Tuning a nanobody against a UPF0102 protein

The target is UPF0102 protein F4X65_08335, from Chloroflexota: MAKSRVQLGKRGEDLAAGFLRSAGCDILTANYRCPWGEIDLVARDGEELAFVEVRTRRSVAYGSPQESITRRKAGNLVATAQHFLQNHEPFEVDLANACKVSNEIQWRIDLVSICLTKGSGSPQIDHIKYAVQS

The starting binder is a 117-residue nanobody: QVQLQESGGGLVEAGGSLRLSCLGSGLTSSLIVMGWFRQAPGKEREFVASIFLRDDITNYADSVKGRFTISRDNAKNTVYLQMSSLKPEDTAVYYCAGLRKTGGDVWGQGTQVTVSS

Co-folded model of the target and the binder:
């Protein structure tokens, strides 16, 4: 179970990163962790920073995993994003500066949902922008 | 500007209970979340529980769910960790921490909790 989930999650994160790059995003970092939580991907999307939660599943059965983010998870993502904005590595400063409007970094939290169904041969990827409204 | 001070640690028998307190002083209104972390000998510091100060939403590590409860008393600028059904593996130094709105962490000095078998 634990090893299988780790391998599934890593493949999902790789697919999400590739999808975001093909959509024109720059991937700044992956698996950002702080005491308050973790962010799967941090990406630049034009003039915004996107903090991306990646969800990967193998099935599309009725009642499949929720596409929304719970209030608990949303709180963790917000706290971790705030931590990143103040503690990111220096090389990420230039990209963050490009996302500023009136000295405030513009940012959002997205969900990328990936389904690895046997029947399709290729993954199904849904990108939900602004999945958490502050 | 913000200082955190833990209290309430000590020696307790397995199955027992203990309440930790974290007193905040200074600009505590600048904090968005407070929580408890612990570090056992030879191990990395690990998350235990957190509470978001705007809406009191709580989170717990799986290892403590159902046994520990985080709460706060806004009037006293204090966050509590009520620990029950304590196990020897709960033995650690417990740290109170807070995250500022600006993203910086604040840490207390820690309080020792020892659970004897």
């Amino acid at each position: 179970m634990a090893k299988s989930r780790v391998q599934l999650g890593k493949r999902g994160e790789d697919l999400a990163a590739g999808f975001l790059r093909s959509a024109g995003c720059d991937i700044l970092t992956a698996n950002y962790r702080c005491p308050w939580g973790e962010i799967d991907l941090v990406a630049r999307d034009g003039e915004e920073l996107a903090f991306v939660e990646v969800r990967t599943r193998r099935s599309v059965a009725y009642g499949s995993p929720q596409e929304s983010i719970t209030r608990r998870k949303a709180g963790n993502l917000v706290a971790t994003a705030q931590h990143f904005l103040q503690n990111h590595e220096p090389f990420e400063v230039d990209l963050a500066n490009a996302c500023k409007v009136s000295n405030e970094i513009q940012w959002r939290i997205d969900l990328v949902s990936i389904c690895l169904t046997k029947g399709s041969g290729s993954p199904q990827i849904d990108h939900i922008k602004y999945a958490v409204q502050s | 500007q913000v200082q955190l001070q833990e209290s309430g640690g000590g020696l307790v028998e397995a199955g027992g209970s203990l309440r930790l307190s974290c007193l905040g002083s200074g600009l505590t209104s600048s904090l968005i979340v407070m929580g408890w972390f612990r570090q056992a000998p030879g191990k990395e510091r690990e998350f235990v529980a957190s509470i978001f100060l705007r809406d009191d939403i709580t989170n717990y590590a799986d290892s403590v769910k159902g046994r520990f409860t985080i709460s706060r008393d806004n009037a006293k600028n204090t966050v509590y960790l009520q620990m029950s059904s304590l196990k020897p593996e709960d033995t650690a130094v417990y740290y109170c921490a807070g995250l500022r709105k600006t993203g910086g962490d604040v840490w207390g000095q820690g309080t020792q909790v020892t659970v004897s078998s």

Numbering runs sequentially along each chain rather than following an antibody scheme. The site has two parts: a target loop carrying Pro35 and Trp36, and a helical surface running from Arg71 to around Gln86. The nanobody's CDR2 meets the Arg71 end, CDR3 reaches the other, and residues from CDR1, CDR3 and the framework gather around the loop.

All structures and binding outcomes here come from computer models, not measurements. Each step mutates the best binder so far, called the reference, and is compared with it.

1. Would I regret ordering V33Q + D105N? Probably; predicted binding gets far worse. In the reference, the binder's Val33 packs against the target's Trp36, while its Asp105 hydrogen-bonds to the target's Trp36 and His83. The variant has no reliable pose, so its contacts are unknown. A polar glutamine may suit the indole ring less than valine does, and asparagine is a weaker hydrogen-bond acceptor than aspartate.

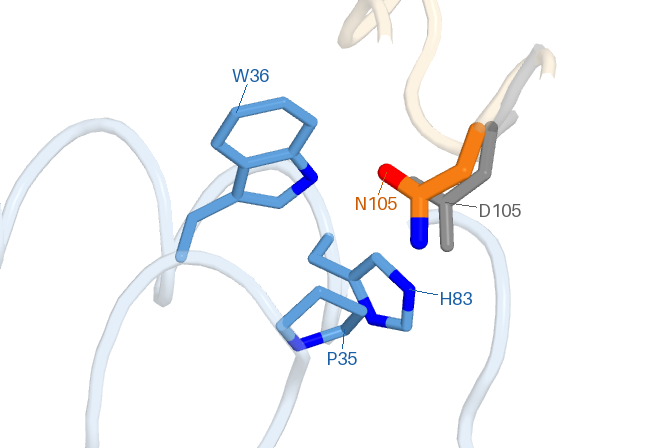
D105N overlaid on the reference pose near the target's Pro35, Trp36 and His83, with the old side chain gray, the new one orange and target residues blue. Dashes in these pictures mark polar contacts in a single prediction; the text counts only contacts that most of the models share.

2. If we swap in F52K + T102L, does the binder hold on differently? Yes, its modelled hold weakens. The binder's Phe52 lies on the target's Gly75 and Ala79, small residues that leave room for a flat ring. Lysine plausibly covers them less well. The binder's Thr102 bonds to the target's Gln86 through its backbone, which leucine could also do in principle, but the variant's placement is too uncertain to check.

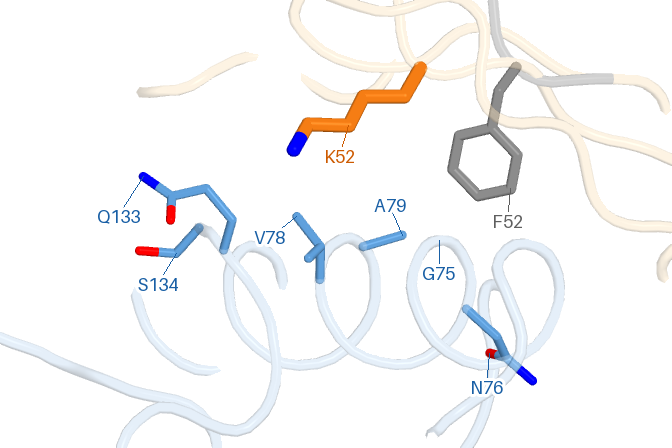
F52K with nearby target residues, including Gly75, Asn76, Val78 and Ala79.

3. Does A97D + G103Q make the binder stick better? No, it is predicted to bind far worse, with no clear pose. The binder's Ala97 sits against the target's Trp36, where aspartate would probably bury a charge. The binder's Gly103 makes a backbone hydrogen bond to the target's Asn87, though that contact says little about whether glutamine fits.

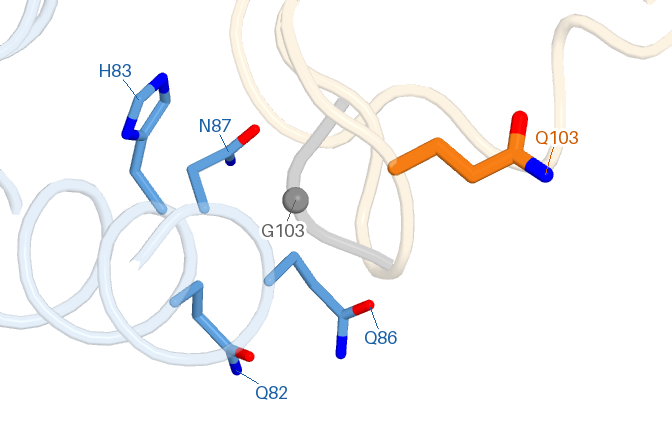
G103Q overlaid on the reference pose beside the target's Gln82, His83, Gln86 and Asn87.

4. Is A97F + L99V an order I'd regret? Likely so; computed binding falls sharply and the pose becomes uncertain. Both original residues touch the target's Trp36, and the binder's Leu99 also reaches the target's Ala79. Both replacements are hydrophobic, which points to shape: phenylalanine may crowd the tryptophan, while valine may be too short to span the two target residues.

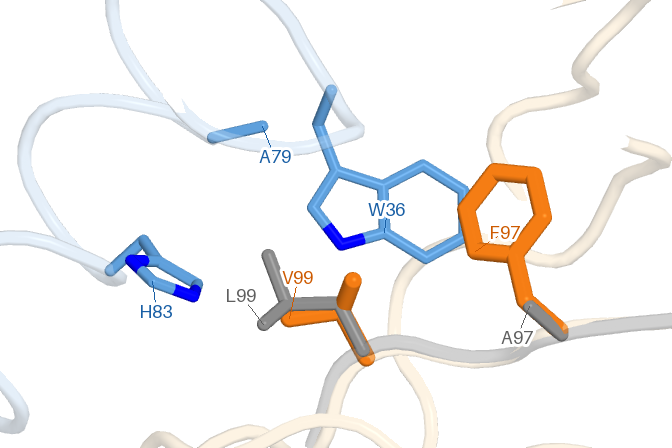
L99V + A97F placed on the reference pose, with the target's Trp36, Ala79 and His83.

5. Does the grip change with S50F + N59H + G98D + L99F? Yes, it is predicted to be far weaker. The binder's Ser50 and Gly98 only graze the target's Trp36, and its Leu99 packs there, so three mutations add bulk around one ring. The fourth replaces the binder's Asn59, which rests on the target's Arg72 and hydrogen-bonds to Asn76. Crowding is plausible, but four changes and no settled pose leave the cause open.

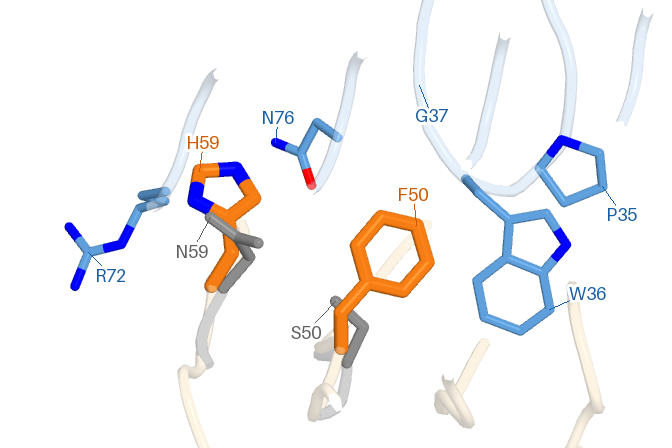
N59H + S50F overlaid on the reference pose near the target's Pro35, Trp36, Arg72 and Asn76.

6. Does G35L + G103Y help the binder stick? No, modelled binding is far worse, and the variant cannot be placed reliably. The binder's Gly35 just brushes the target's Trp36, and having no side chain may be what leaves room for that ring. Tyrosine also adds considerable bulk where the binder's backbone meets the target's Asn87. Either could be responsible.

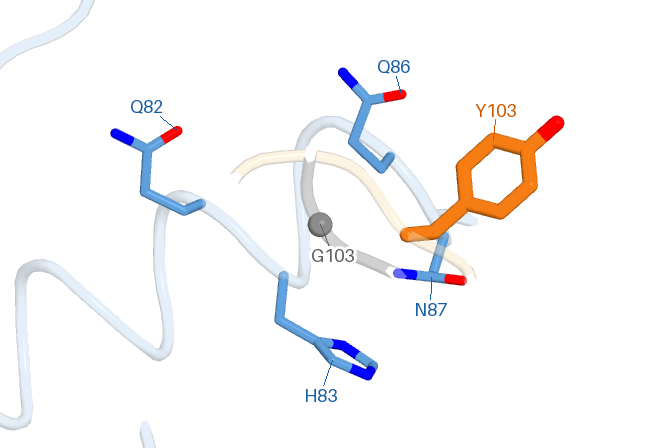
G103Y placed on the reference pose, with the target's Gln82, His83, Gln86 and Asn87.

7. Would I be sorry to have ordered I57L + N59L? Probably; binding is expected to get worse. The binder's Ile57 packs against the target's Arg71 and Arg72, and leucine shifts its branch point. At binder position 59, leucine cannot make asparagine's hydrogen bond to the target's Asn76. The new pose is uncertain, but two purely hydrocarbon side chains may offer this polar patch too little.

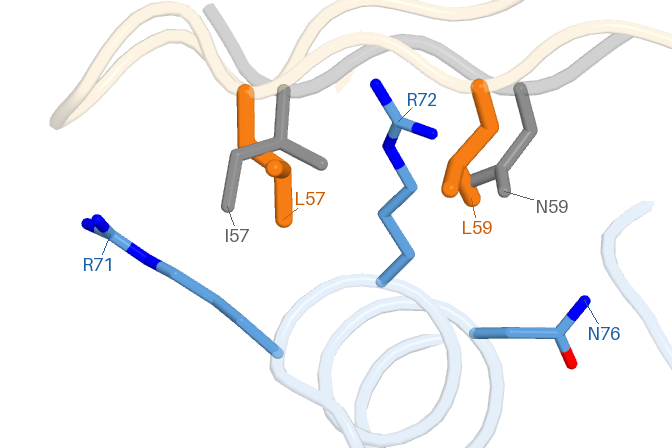
N59L + I57L beside the target's Arg71, Arg72 and Asn76.

8. If we swap in F52T + D105V, does the hold change? Yes, the binder loses much of its predicted hold, with no dependable pose. Threonine offers far less surface than phenylalanine to cover the target's Gly75 and Ala79. Valine's side chain cannot hydrogen-bond to the target's Trp36 or His83. Both positions have now been changed in two losing variants, though never alone.

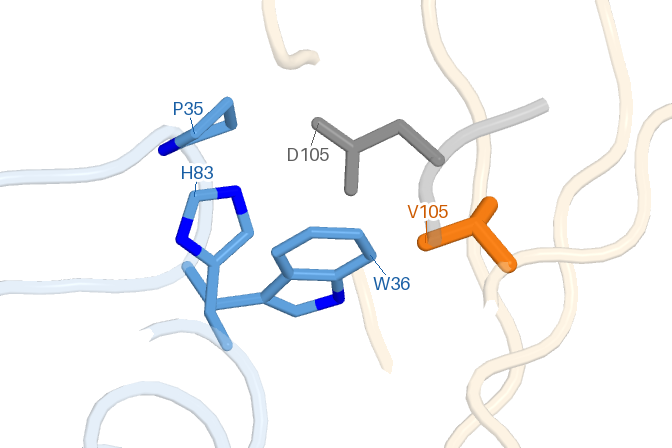
D105V near the target's Pro35, Trp36 and His83.

9. Does T58R + G98L improve sticking? No, predicted binding is far worse and the pose is unresolved. The binder's Thr58 bonds to the target's Arg72 through its backbone, so that contact does not explain the loss, although added positive charge may be unwelcome here. Leucine at 98, like aspartate earlier, may take up space the target's Trp36 needs.

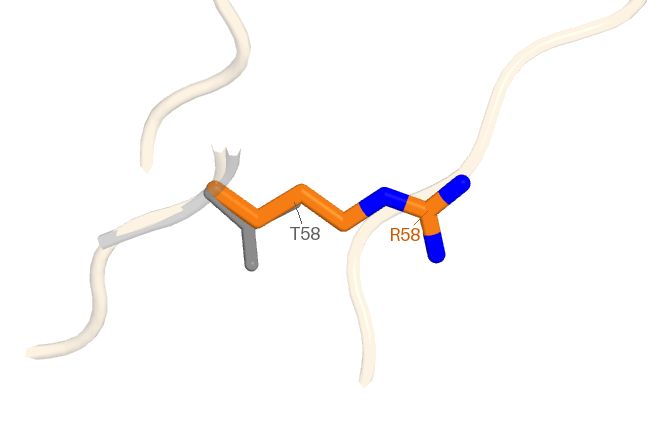
T58R overlaid on the reference pose, with no target residue close enough to draw.

10. Would I regret ordering I32L + D105E? No, predicted binding improves greatly, and this becomes the reference. The binder's Ile32 packed on the target's Gln82, whereas Leu32 packs on Ala79, a helical turn away. The binder's Glu105 keeps the hydrogen bonds to the target's Trp36 and His83 and now also packs against His83. Unlike asparagine or valine, glutamate preserves the carboxylate, and its extra methylene may improve the fit. The binder's Thr102 loses its backbone bond to the target's Gln86, evidently an affordable cost. The two mutations share the credit.

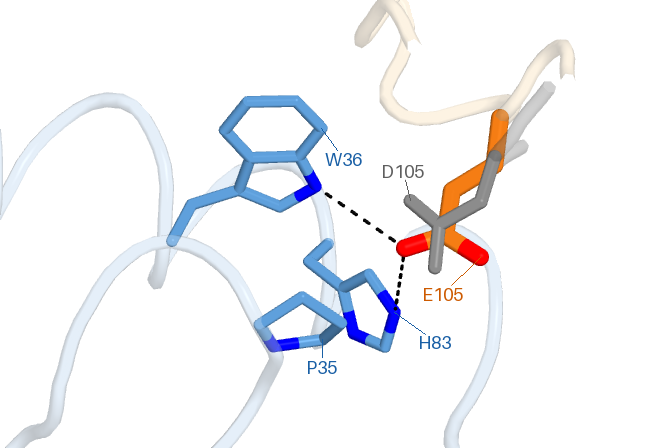
D105E with the target's Pro35, Trp36 and His83.

11. Does N59D + R100G change how the binder holds on? Yes, it holds better in the model, and both mutations carry forward. The binder's Asp59 keeps asparagine's packing on the target's Arg72 and its hydrogen bond to Asn76, and adds a salt bridge to Arg72. Nearly the same shape now carries a complementary charge. Neither arginine nor glycine at binder position 100 contacts the target steadily, but that change could still affect the loop, so the salt bridge is only the most visible explanation. Elsewhere, the binder's Trp107 picks up packing on the target's Pro35, and its Glu105 loses the hydrogen bond to the target's His83.

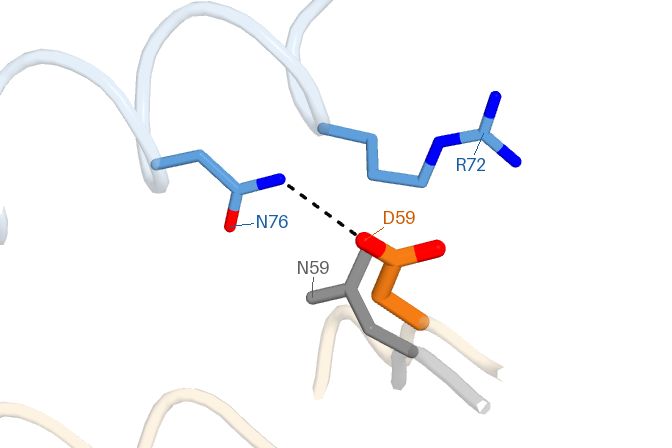
N59D beside the target's Arg72 and Asn76.

12. Does G35L + F52H + K101F + G103Y make it stick better? No, computed binding is far worse, with no trustworthy pose. This repeats the pair from step 6, which may be damaging enough by itself. It also sets a more polar ring over the target's Gly75 and Ala79, and replaces the binder's Lys101, whose backbone bonds to the target's Gln82. Their separate effects cannot be read.

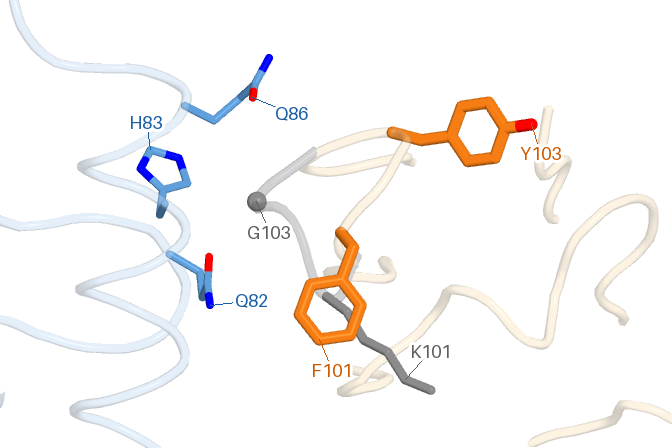
K101F + G103Y overlaid on the reference pose near the target's Gln82, His83 and Gln86.

13. Is V33P + D59W something I'd regret ordering? Probably; predicted binding drops steeply, and the model settles on no pose. Tryptophan removes the charge that pairs with the target's Arg72 and adds a large ring. Proline replaces a valine that packs on the target's Trp36, and it may distort the binder's backbone too.

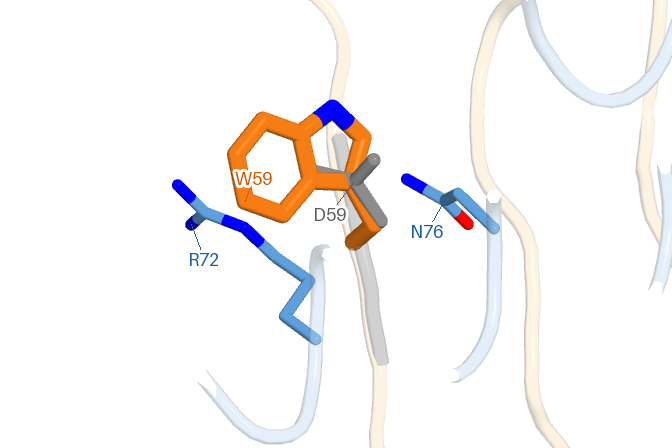
D59W placed on the reference pose, with the target's Arg72 and Asn76.

14. If we swap in F52K + D59T + A97L + E105N, does the hold differ? Yes, it is expected to be far weaker, and the pose is unclear. The binder gives up the ring on the target's Gly75 and Ala79, the acid paired with Arg72, and the acid that bonds to Trp36 while packing on Pro35 and His83. Leucine at 97 may also crowd the target's Trp36, as suspected for phenylalanine.

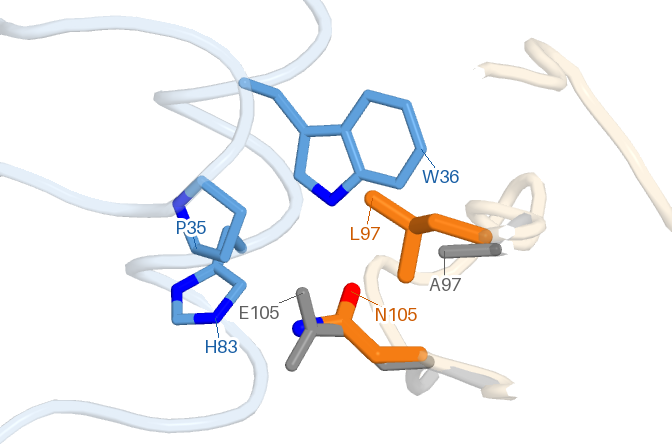
E105N + A97L overlaid on the reference pose beside the target's Pro35, Trp36 and His83.

15. Does T28I + I57Y + K101T + G103N make the binder stick better? Yes, predicted binding improves, and all four mutations are kept. The binder's Tyr57 retains the packing on the target's Arg71 and Arg72 and adds a hydrogen bond to Arg72's backbone, which neither isoleucine nor leucine could make with its side chain. The binder's Thr101 packs on the target's Gln82, replacing lysine's backbone bond. The backbone bond from binder position 103 moves from the target's Asn87 to Gln86, so glycine is not required there. The binder's Gly100 and Gly104 also gain backbone bonds to the target's Gln86, and its Leu32 now reaches the target's Gln82. In exchange, the binder's Asp59 loses its bond to the target's Asn76, and its Glu105 stops packing on the target's His83. Binder position 28 makes no steady contact before or after, and no single mutation can claim the gain.

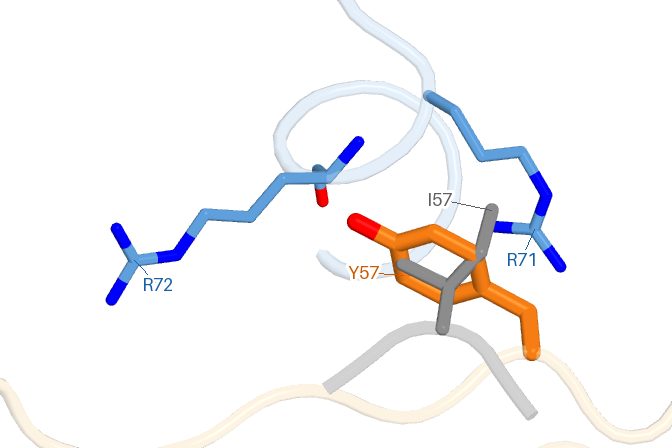
I57Y with the target's Arg71 and Arg72.

The best design overall carries T28I + I32L + I57Y + N59D + R100G + K101T + G103N + D105E. It has a confidently modelled interface and is predicted to bind far better than the start.

Its sequence is: QVQLQESGGGLVEAGGSLRLSCLGSGLISSLLVMGWFRQAPGKEREFVASIFLRDDYTDYADSVKGRFTISRDNAKNTVYLQMSSLKPEDTAVYYCAGLGTTNGEVWGQGTQVTVSS

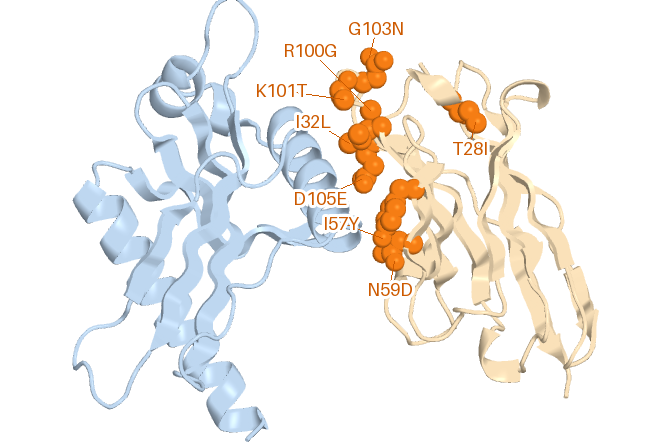
The final complex, with the target pale blue, the binder pale orange and side chains that differ from the start as orange spheres.

What does this target want? Because mutations always came in groups, the preferences are inferred. Around the target's Pro35 and Trp36, the predictions favor a close-fitting pocket: the binder's Val33, Phe37, Ala97, Leu99 and Trp107, with Glu105 hydrogen-bonding to the indole. Keep binder positions 35, 50, 97 and 98 small, and keep the acid at 105.

At the target's Arg71 and Arg72, they favor acids at binder positions 55 and 59, plus a tyrosine at 57 that both packs and hydrogen-bonds. Avoid bulky or neutral replacements for Asp59, and be wary of more positive charge, since the binder's Lys65 already lies near the target's Arg72.

Along the helix, they favor hydrophobic cover, with the binder's Phe52 over the target's Gly75 and its Leu32 against the target's Val78, Ala79 and Gln82. Avoid polar or charged side chains at 52. Finally, the target's Gln86 takes backbone hydrogen bonds from the binder's Gly100, Thr102, Asn103 and Gly104, so the predictions favor compact residues that let CDR3 lie close.